# Shaping a nanobody against Flavobacterium TonB

A leucine on one strand of the target, the biopolymer transporter TonB from Flavobacterium, lay against a cluster of aromatic rings from the starting nanobody. All structures and outcomes described here came from computation, and none was measured in a laboratory.

Target sequence: MKNFLLLAVLFFSIQLGYGQEKTIHPNQNSLYSSAGIEVKPDFPGGIKEFHKYIAKNYITPREAKEIKGKIYVTFIVEIDGSLTDIKVLRDLGFGTSEEAIRVLKLSPKWIPGQQKGMQVRSLFTLPISINGF

Starting nanobody: EVQLVESGGGVVQPGGSLRLSCAASGFFFHYLFLSWVRQAPGKGPEWVSYIFWDGGSTRYADSVKGRFTISRDNSKNTLYLQMNSLRPEDTALYYCAKPEDEDWFDDNFLSSQGTLVTVSS

Backbone model:
């Protein structure tokens, strides 16, 4: 009757609402290494599309025309696919790192990493080639 | 051949300290950066800290900032993690890691057995 249906709905809601006791999914505060997680974060369409994105959007600063090499950056791929906390590990100078940060801030949403079927925040590190290297 | 061997883990009470070491064999100067990663039982690999090859660029997870210090001694091919003010949630197997090769950037880390840190009263 009505009471039985109400109990079934309440029981189902409790199972959905508390299927996550605090203990097993502190993922919102944890930062995973992209190495070793079950599903790594990725740019939509993979490495080839990321290289196209950089080639299209990275504008080599005028002061850096003669600079060749790689900038190494780290950032957090958030659960919603946004990139946060973008840091440069090694600056080549002449505005190259600032441009790398600008381009990464404009990135389309990434596909977040996963661990145990759940999306997680993960640290990602990558090189950006300057002037075709 | 490059190998990474962790040591210095153990059992310690909350508030205690431990120093982890990671001895690298092979050619240490090829590594752009080294990191510490930890994995608690039943959990995924949590990033702890990294250090760039110049020794000056370091970063820490918010959960350990101010308590842990990463360092390296390139003359000994050794990475260190000084852990102070340890908490029960720091209990995990700790690995050192390096990028395998890097082109795309693929965090294919070479890692080994790790060293266990247990923080309990």

Residues are numbered sequentially along each chain, not by an antibody scheme. The leucine was target Leu89, and the rings were binder Phe33, Tyr50 and Phe52. Each design mutated the baseline, the best sequence so far, in or beside the binding loops CDR1, CDR2 and CDR3.

## 1. Phe52Glu

Binder Phe52, in CDR2, rested against target Leu89 and Arg90. Glutamate there made a poorer predicted binder. It kept Leu89 but formed no salt bridge with Arg90, suggesting that this patch preferred nonpolar surface to an opposite charge.

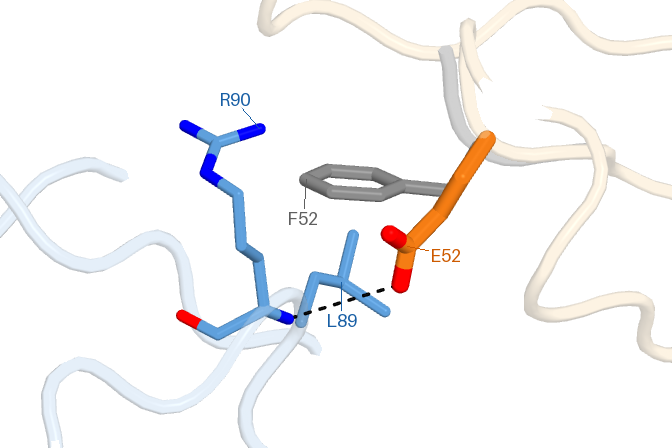
Phe52Glu, with the old side chain in gray, the new one in orange, and target Leu89 and Arg90 in blue. Here and below, any dashes link polar atoms that lie close in one sampled model; the description keeps to bonds found in a majority of the models.

## 2. Phe105Ser

In CDR3, binder Phe105 lay on target Phe124 and Thr125. Serine scored about level with the baseline and was not kept. It found no stable partner, but the nanobody shifted and its Glu102 paired with target Lys70, perhaps offsetting the lost ring.

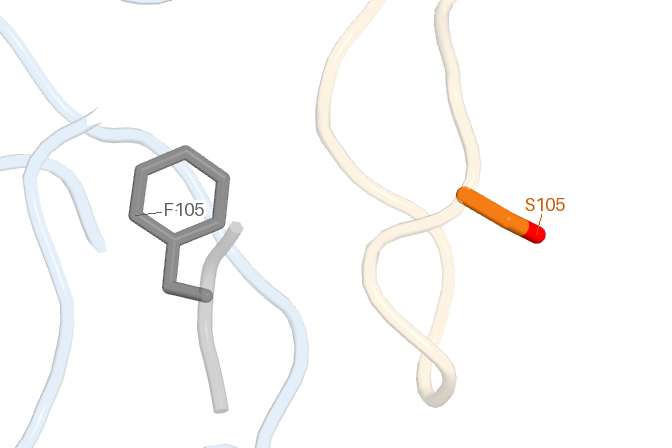
Phe105Ser, with no target residue near enough to draw.

## 3. Asp106Glu and Asp107Asn

Further along CDR3, Asp106 formed a salt bridge with target Lys40, while Asp107 hydrogen-bonded to target Ser34 and touched Ala35. The predicted effect of replacing both was positive, making this the baseline. Glu106 only grazed Lys40, and Asn107 met target Phe124. A neutral amide may suit that aromatic neighbor, but the mutations were not tested separately.

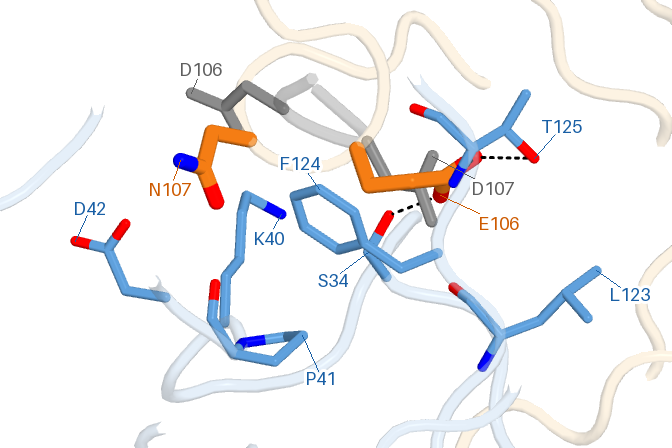
Asp106Glu and Asp107Asn, with target residues including Ser34, Lys40 and Phe124.

## 4. Phe33Asn, Asp103Leu, Glu106Gln and Asn107Arg

Binder Phe33, in CDR1, contacted target Leu89 and Thr125. In CDR3, Asp103 and Glu106 brushed target Ile47 and Lys40 respectively, and Asn107 leaned on target Phe124. The design scored far below the baseline and could not be placed reliably on TonB. Losing the Phe33 ring is a plausible cause, though any of the mutations could have contributed.

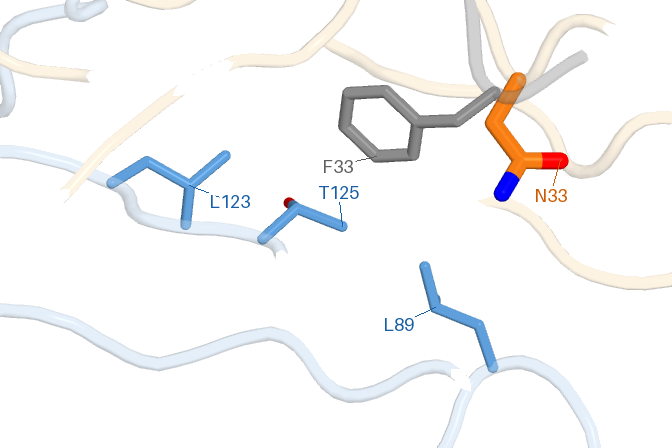
Phe33Asn overlaid on the earlier pose, with target Leu89, Leu123 and Thr125.

## 5. Tyr31Asp, Tyr50Val, Trp104Leu and Phe109Tyr

Binder Tyr31, in CDR1, had no lasting contact, while Tyr50, at the start of CDR2, covered target Thr74, Leu89 and Leu123. In CDR3, Trp104 skimmed target Leu126 and Phe109 touched target Ala35. The combination was a better predicted binder and was carried forward.

Val50 kept only Leu89, Leu104 settled on target Leu126 and Pro127, and Tyr109 stayed on Ala35. Binder Phe33 left Leu89, but new hydrogen bonds joined binder Ser57 to the Leu89 backbone and binder Arg59 to Thr74. Smaller side chains may have let the surfaces fit more closely.

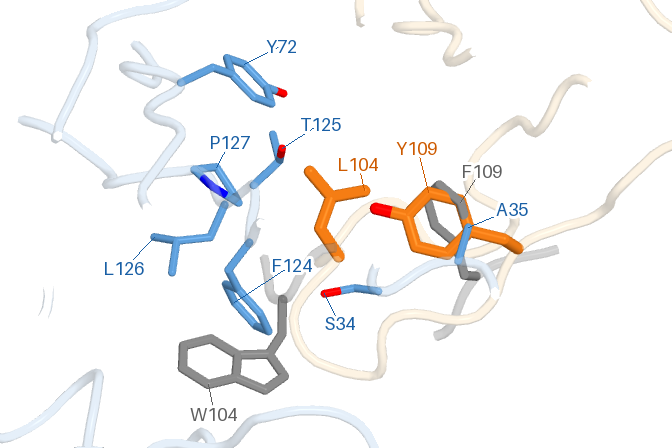
Trp104Leu and Phe109Tyr, with target residues including Ala35, Leu126 and Pro127.

## 6. Arg59Tyr

At the far end of CDR2, Arg59 hydrogen-bonded to target Thr74 and the Asp85 backbone, paired with the charge of Asp85, and lay along Lys87. Tyrosine was expected to hurt badly. It touched Lys87 and Leu89 but made none of those polar links, and binder Ser57 lost its hold on Leu89. Arginine's reach, charge and multiple donors were probably hard to replace.

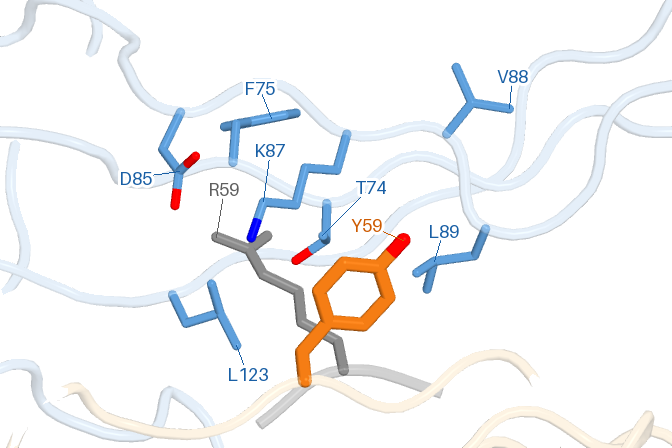
Arg59Tyr, with target residues including Thr74, Asp85, Lys87 and Leu89.

## 7. Asn108Asp

Binder Asn108, in CDR3, was only just in contact with target Lys40. Aspartate scored above the baseline and was adopted. The contact stayed marginal, while binder Phe33 gained target Tyr72. Attraction to the positive lysine could explain the gain, since charges interact without close packing.

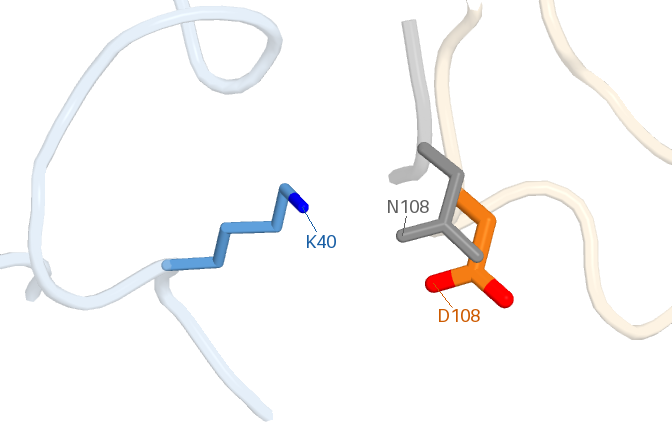
Asn108Asp, with target Lys40.

## 8. Glu106Phe

By now, Glu106 in CDR3 had no regular partner on TonB. The predicted effect of phenylalanine was negative. The ring merely brushed target Thr125, binder Asp31 lost a salt bridge with target Arg90, and binder Tyr109 left target Ala35. The added bulk apparently disturbed other contacts without finding a pocket.

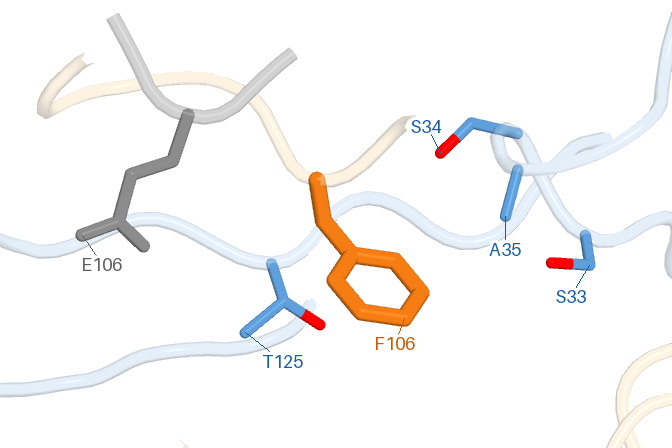
Glu106Phe, with target Ser33, Ser34, Ala35 and Thr125.

## 9. Phe52Leu

In this baseline, binder Phe52 touched target Tyr72 as well as Leu89 and Arg90. Leucine left predicted binding essentially unchanged, so phenylalanine stayed. Although some neighboring contacts rearranged, Leu52 reached the same partners, suggesting that an aromatic ring was optional here.

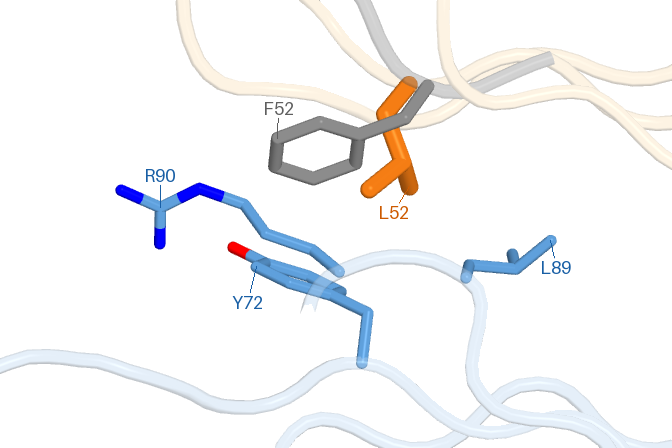
Phe52Leu, with target Tyr72, Leu89 and Arg90.

## 10. Val50Tyr

Binder Val50 sat against target Leu89, and this mutation restored the original tyrosine. The result was a far poorer predicted binder. Tyr50 hydrogen-bonded to target Thr74 and covered Leu89 and Leu123, yet binder Asp31 lost its links to target Tyr72 and Arg90, and binder Phe33 also left Tyr72. The large ring seems to have won local contacts at the expense of CDR1.

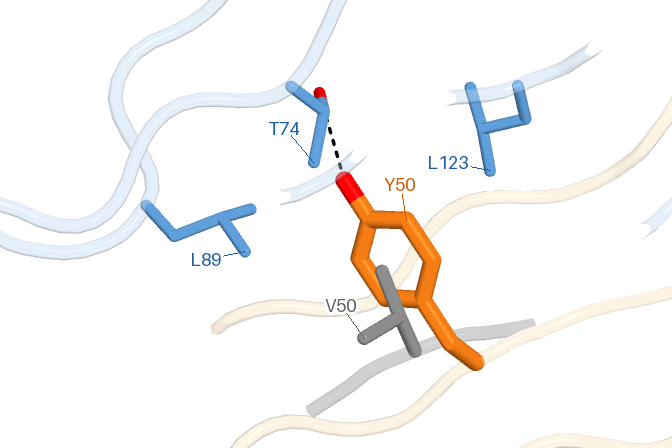
Val50Tyr, with target Thr74, Leu89 and Leu123.

## 11. Phe52Gln

Glutamine replaced the binder ring that spanned target Tyr72, Leu89 and Arg90. This design scored far below the baseline. Gln52 retained only Arg90. As with glutamate, a polar tip was probably a poor match for the nonpolar part of this patch.

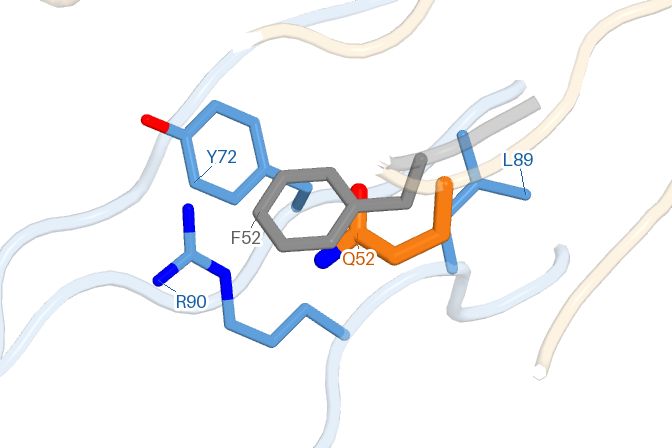
Phe52Gln, with target Tyr72, Leu89 and Arg90.

## 12. Asp54Gly

Binder Asp54, within CDR2, made no consistent contact with TonB. Glycine was expected to help, and it joined the baseline. It had no steady partner either, but binder Phe33 gained target Val73, Thr74 and Leu126, while binder Val50 left Leu89. Glycine's backbone freedom or the loss of a charge may have allowed a better fit, though the contacts do not settle which.

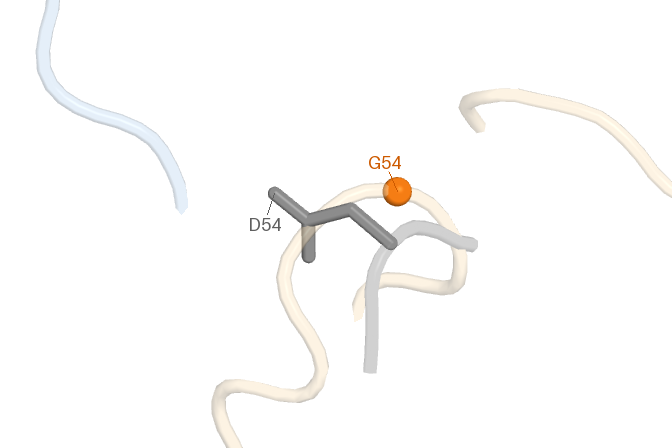
Asp54Gly, with no target residue within drawing range.

## 13. Phe52Gln and Arg59Leu

Binder Phe52 still covered target Tyr72, Leu89 and Arg90, while binder Arg59 bonded to target Thr74 and Asp85. The predicted effect of mutating both was strongly negative. Gln52 held only Arg90, Leu59 touched Thr74, Lys87 and Leu89 without polar bonds, and binder Phe33 lost its recent gains. Phe52Gln had been very costly alone, so the leucine's share is unclear.

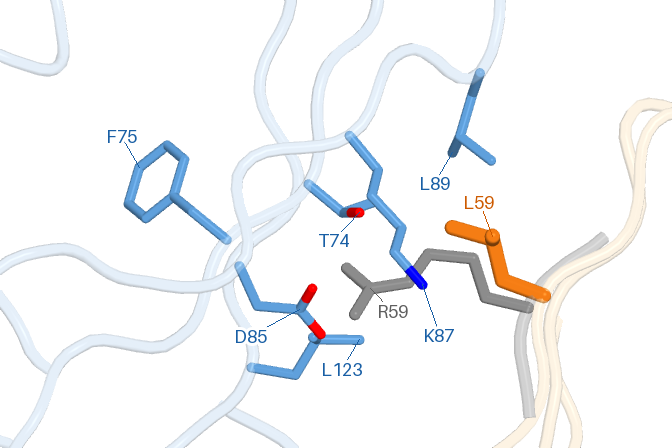
Arg59Leu, with target residues including Thr74, Asp85, Lys87 and Leu89.

## 14. Phe52Tyr and Leu104Gln

This design altered the same CDR2 ring over target Tyr72, Leu89 and Arg90, together with binder Leu104, which now rested on target Ile47. It roughly tied with the baseline and was not adopted. Tyr52 kept Tyr72 and Arg90 but not Leu89, and Gln104 scarcely reached Ile47. Tyrosine probably preserved enough nonpolar surface, although the mutations could have offset each other.

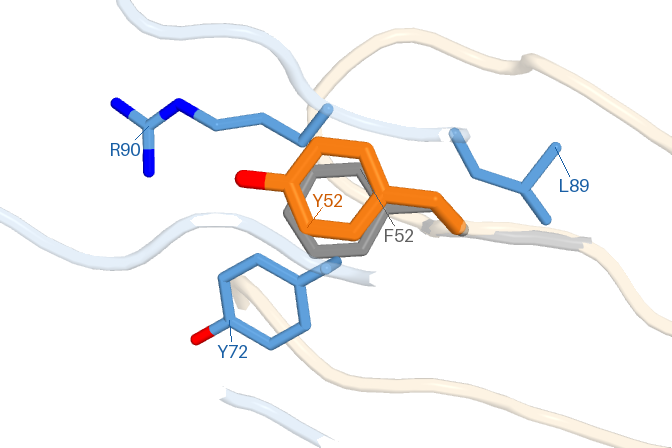
Phe52Tyr, with target Tyr72, Leu89 and Arg90.

## 15. Ser57Pro

Binder Ser57, in CDR2, touched target Leu89 and hydrogen-bonded to its backbone. Proline made a much poorer predicted binder. It still touched Leu89, but the bond was gone, and binder Phe33 slipped off target Val73 and Thr74. Proline cannot donate a hydrogen bond and restricts the backbone, and either could explain the loss.

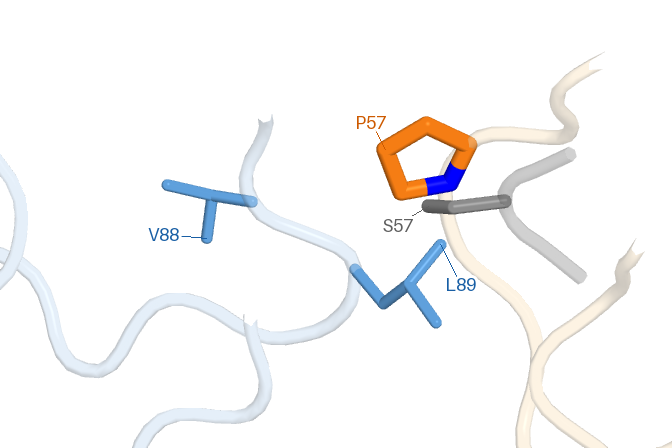
Ser57Pro, with target Val88 and Leu89.

## What this target wants from a binder

Design 12 was the best overall, a far better predicted binder than the start, with a confidently modelled interface. It carried Tyr31Asp, Tyr50Val, Asp54Gly, Trp104Leu, Asp106Glu, Asp107Asn, Asn108Asp and Phe109Tyr.

Final sequence: EVQLVESGGGVVQPGGSLRLSCAASGFFFHDLFLSWVRQAPGKGPEWVSVIFWGGGSTRYADSVKGRFTISRDNSKNTLYLQMNSLRPEDTALYYCAKPEDEDLFENDYLSSQGTLVTVSS

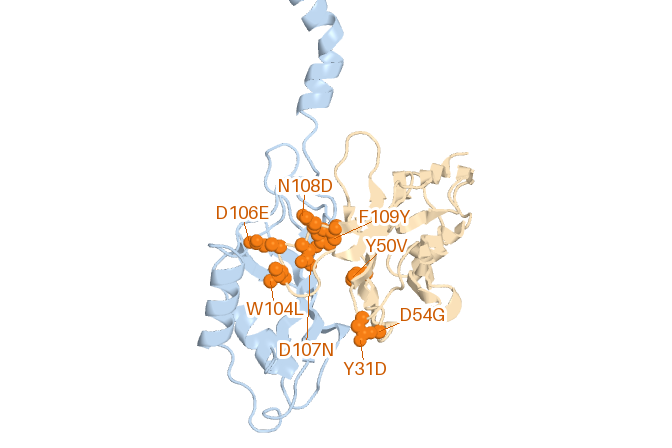
The final complex, with the target in pale blue, the binder in pale orange and mutated side chains as orange spheres.

The predictions favored a mix of packing and polar bonds around target Leu89. On the binder, that meant a large, mostly nonpolar side chain at 52, serine at 57 to bond with the target backbone, and arginine at 59 for target Thr74 and Asp85. They also favored compact valine at 50, glycine at 54, and aspartate at 108 near target Lys40.

In the final model, binder Phe33 spread across the target's strands, while framework Pro45 and Trp47 made backbone hydrogen bonds with target Ser33 and Leu31, though none was tested alone. Binder Phe105 lay among target Phe43, Ile47, Phe50, Trp110 and Phe124, but serine had been tolerated there in the starting design.

The predictions argued against glutamate or glutamine at 52, proline at 57, tyrosine at 50 or 59, and phenylalanine at 106. Above all, they favored side chains that fitted without disrupting their neighbors' contacts.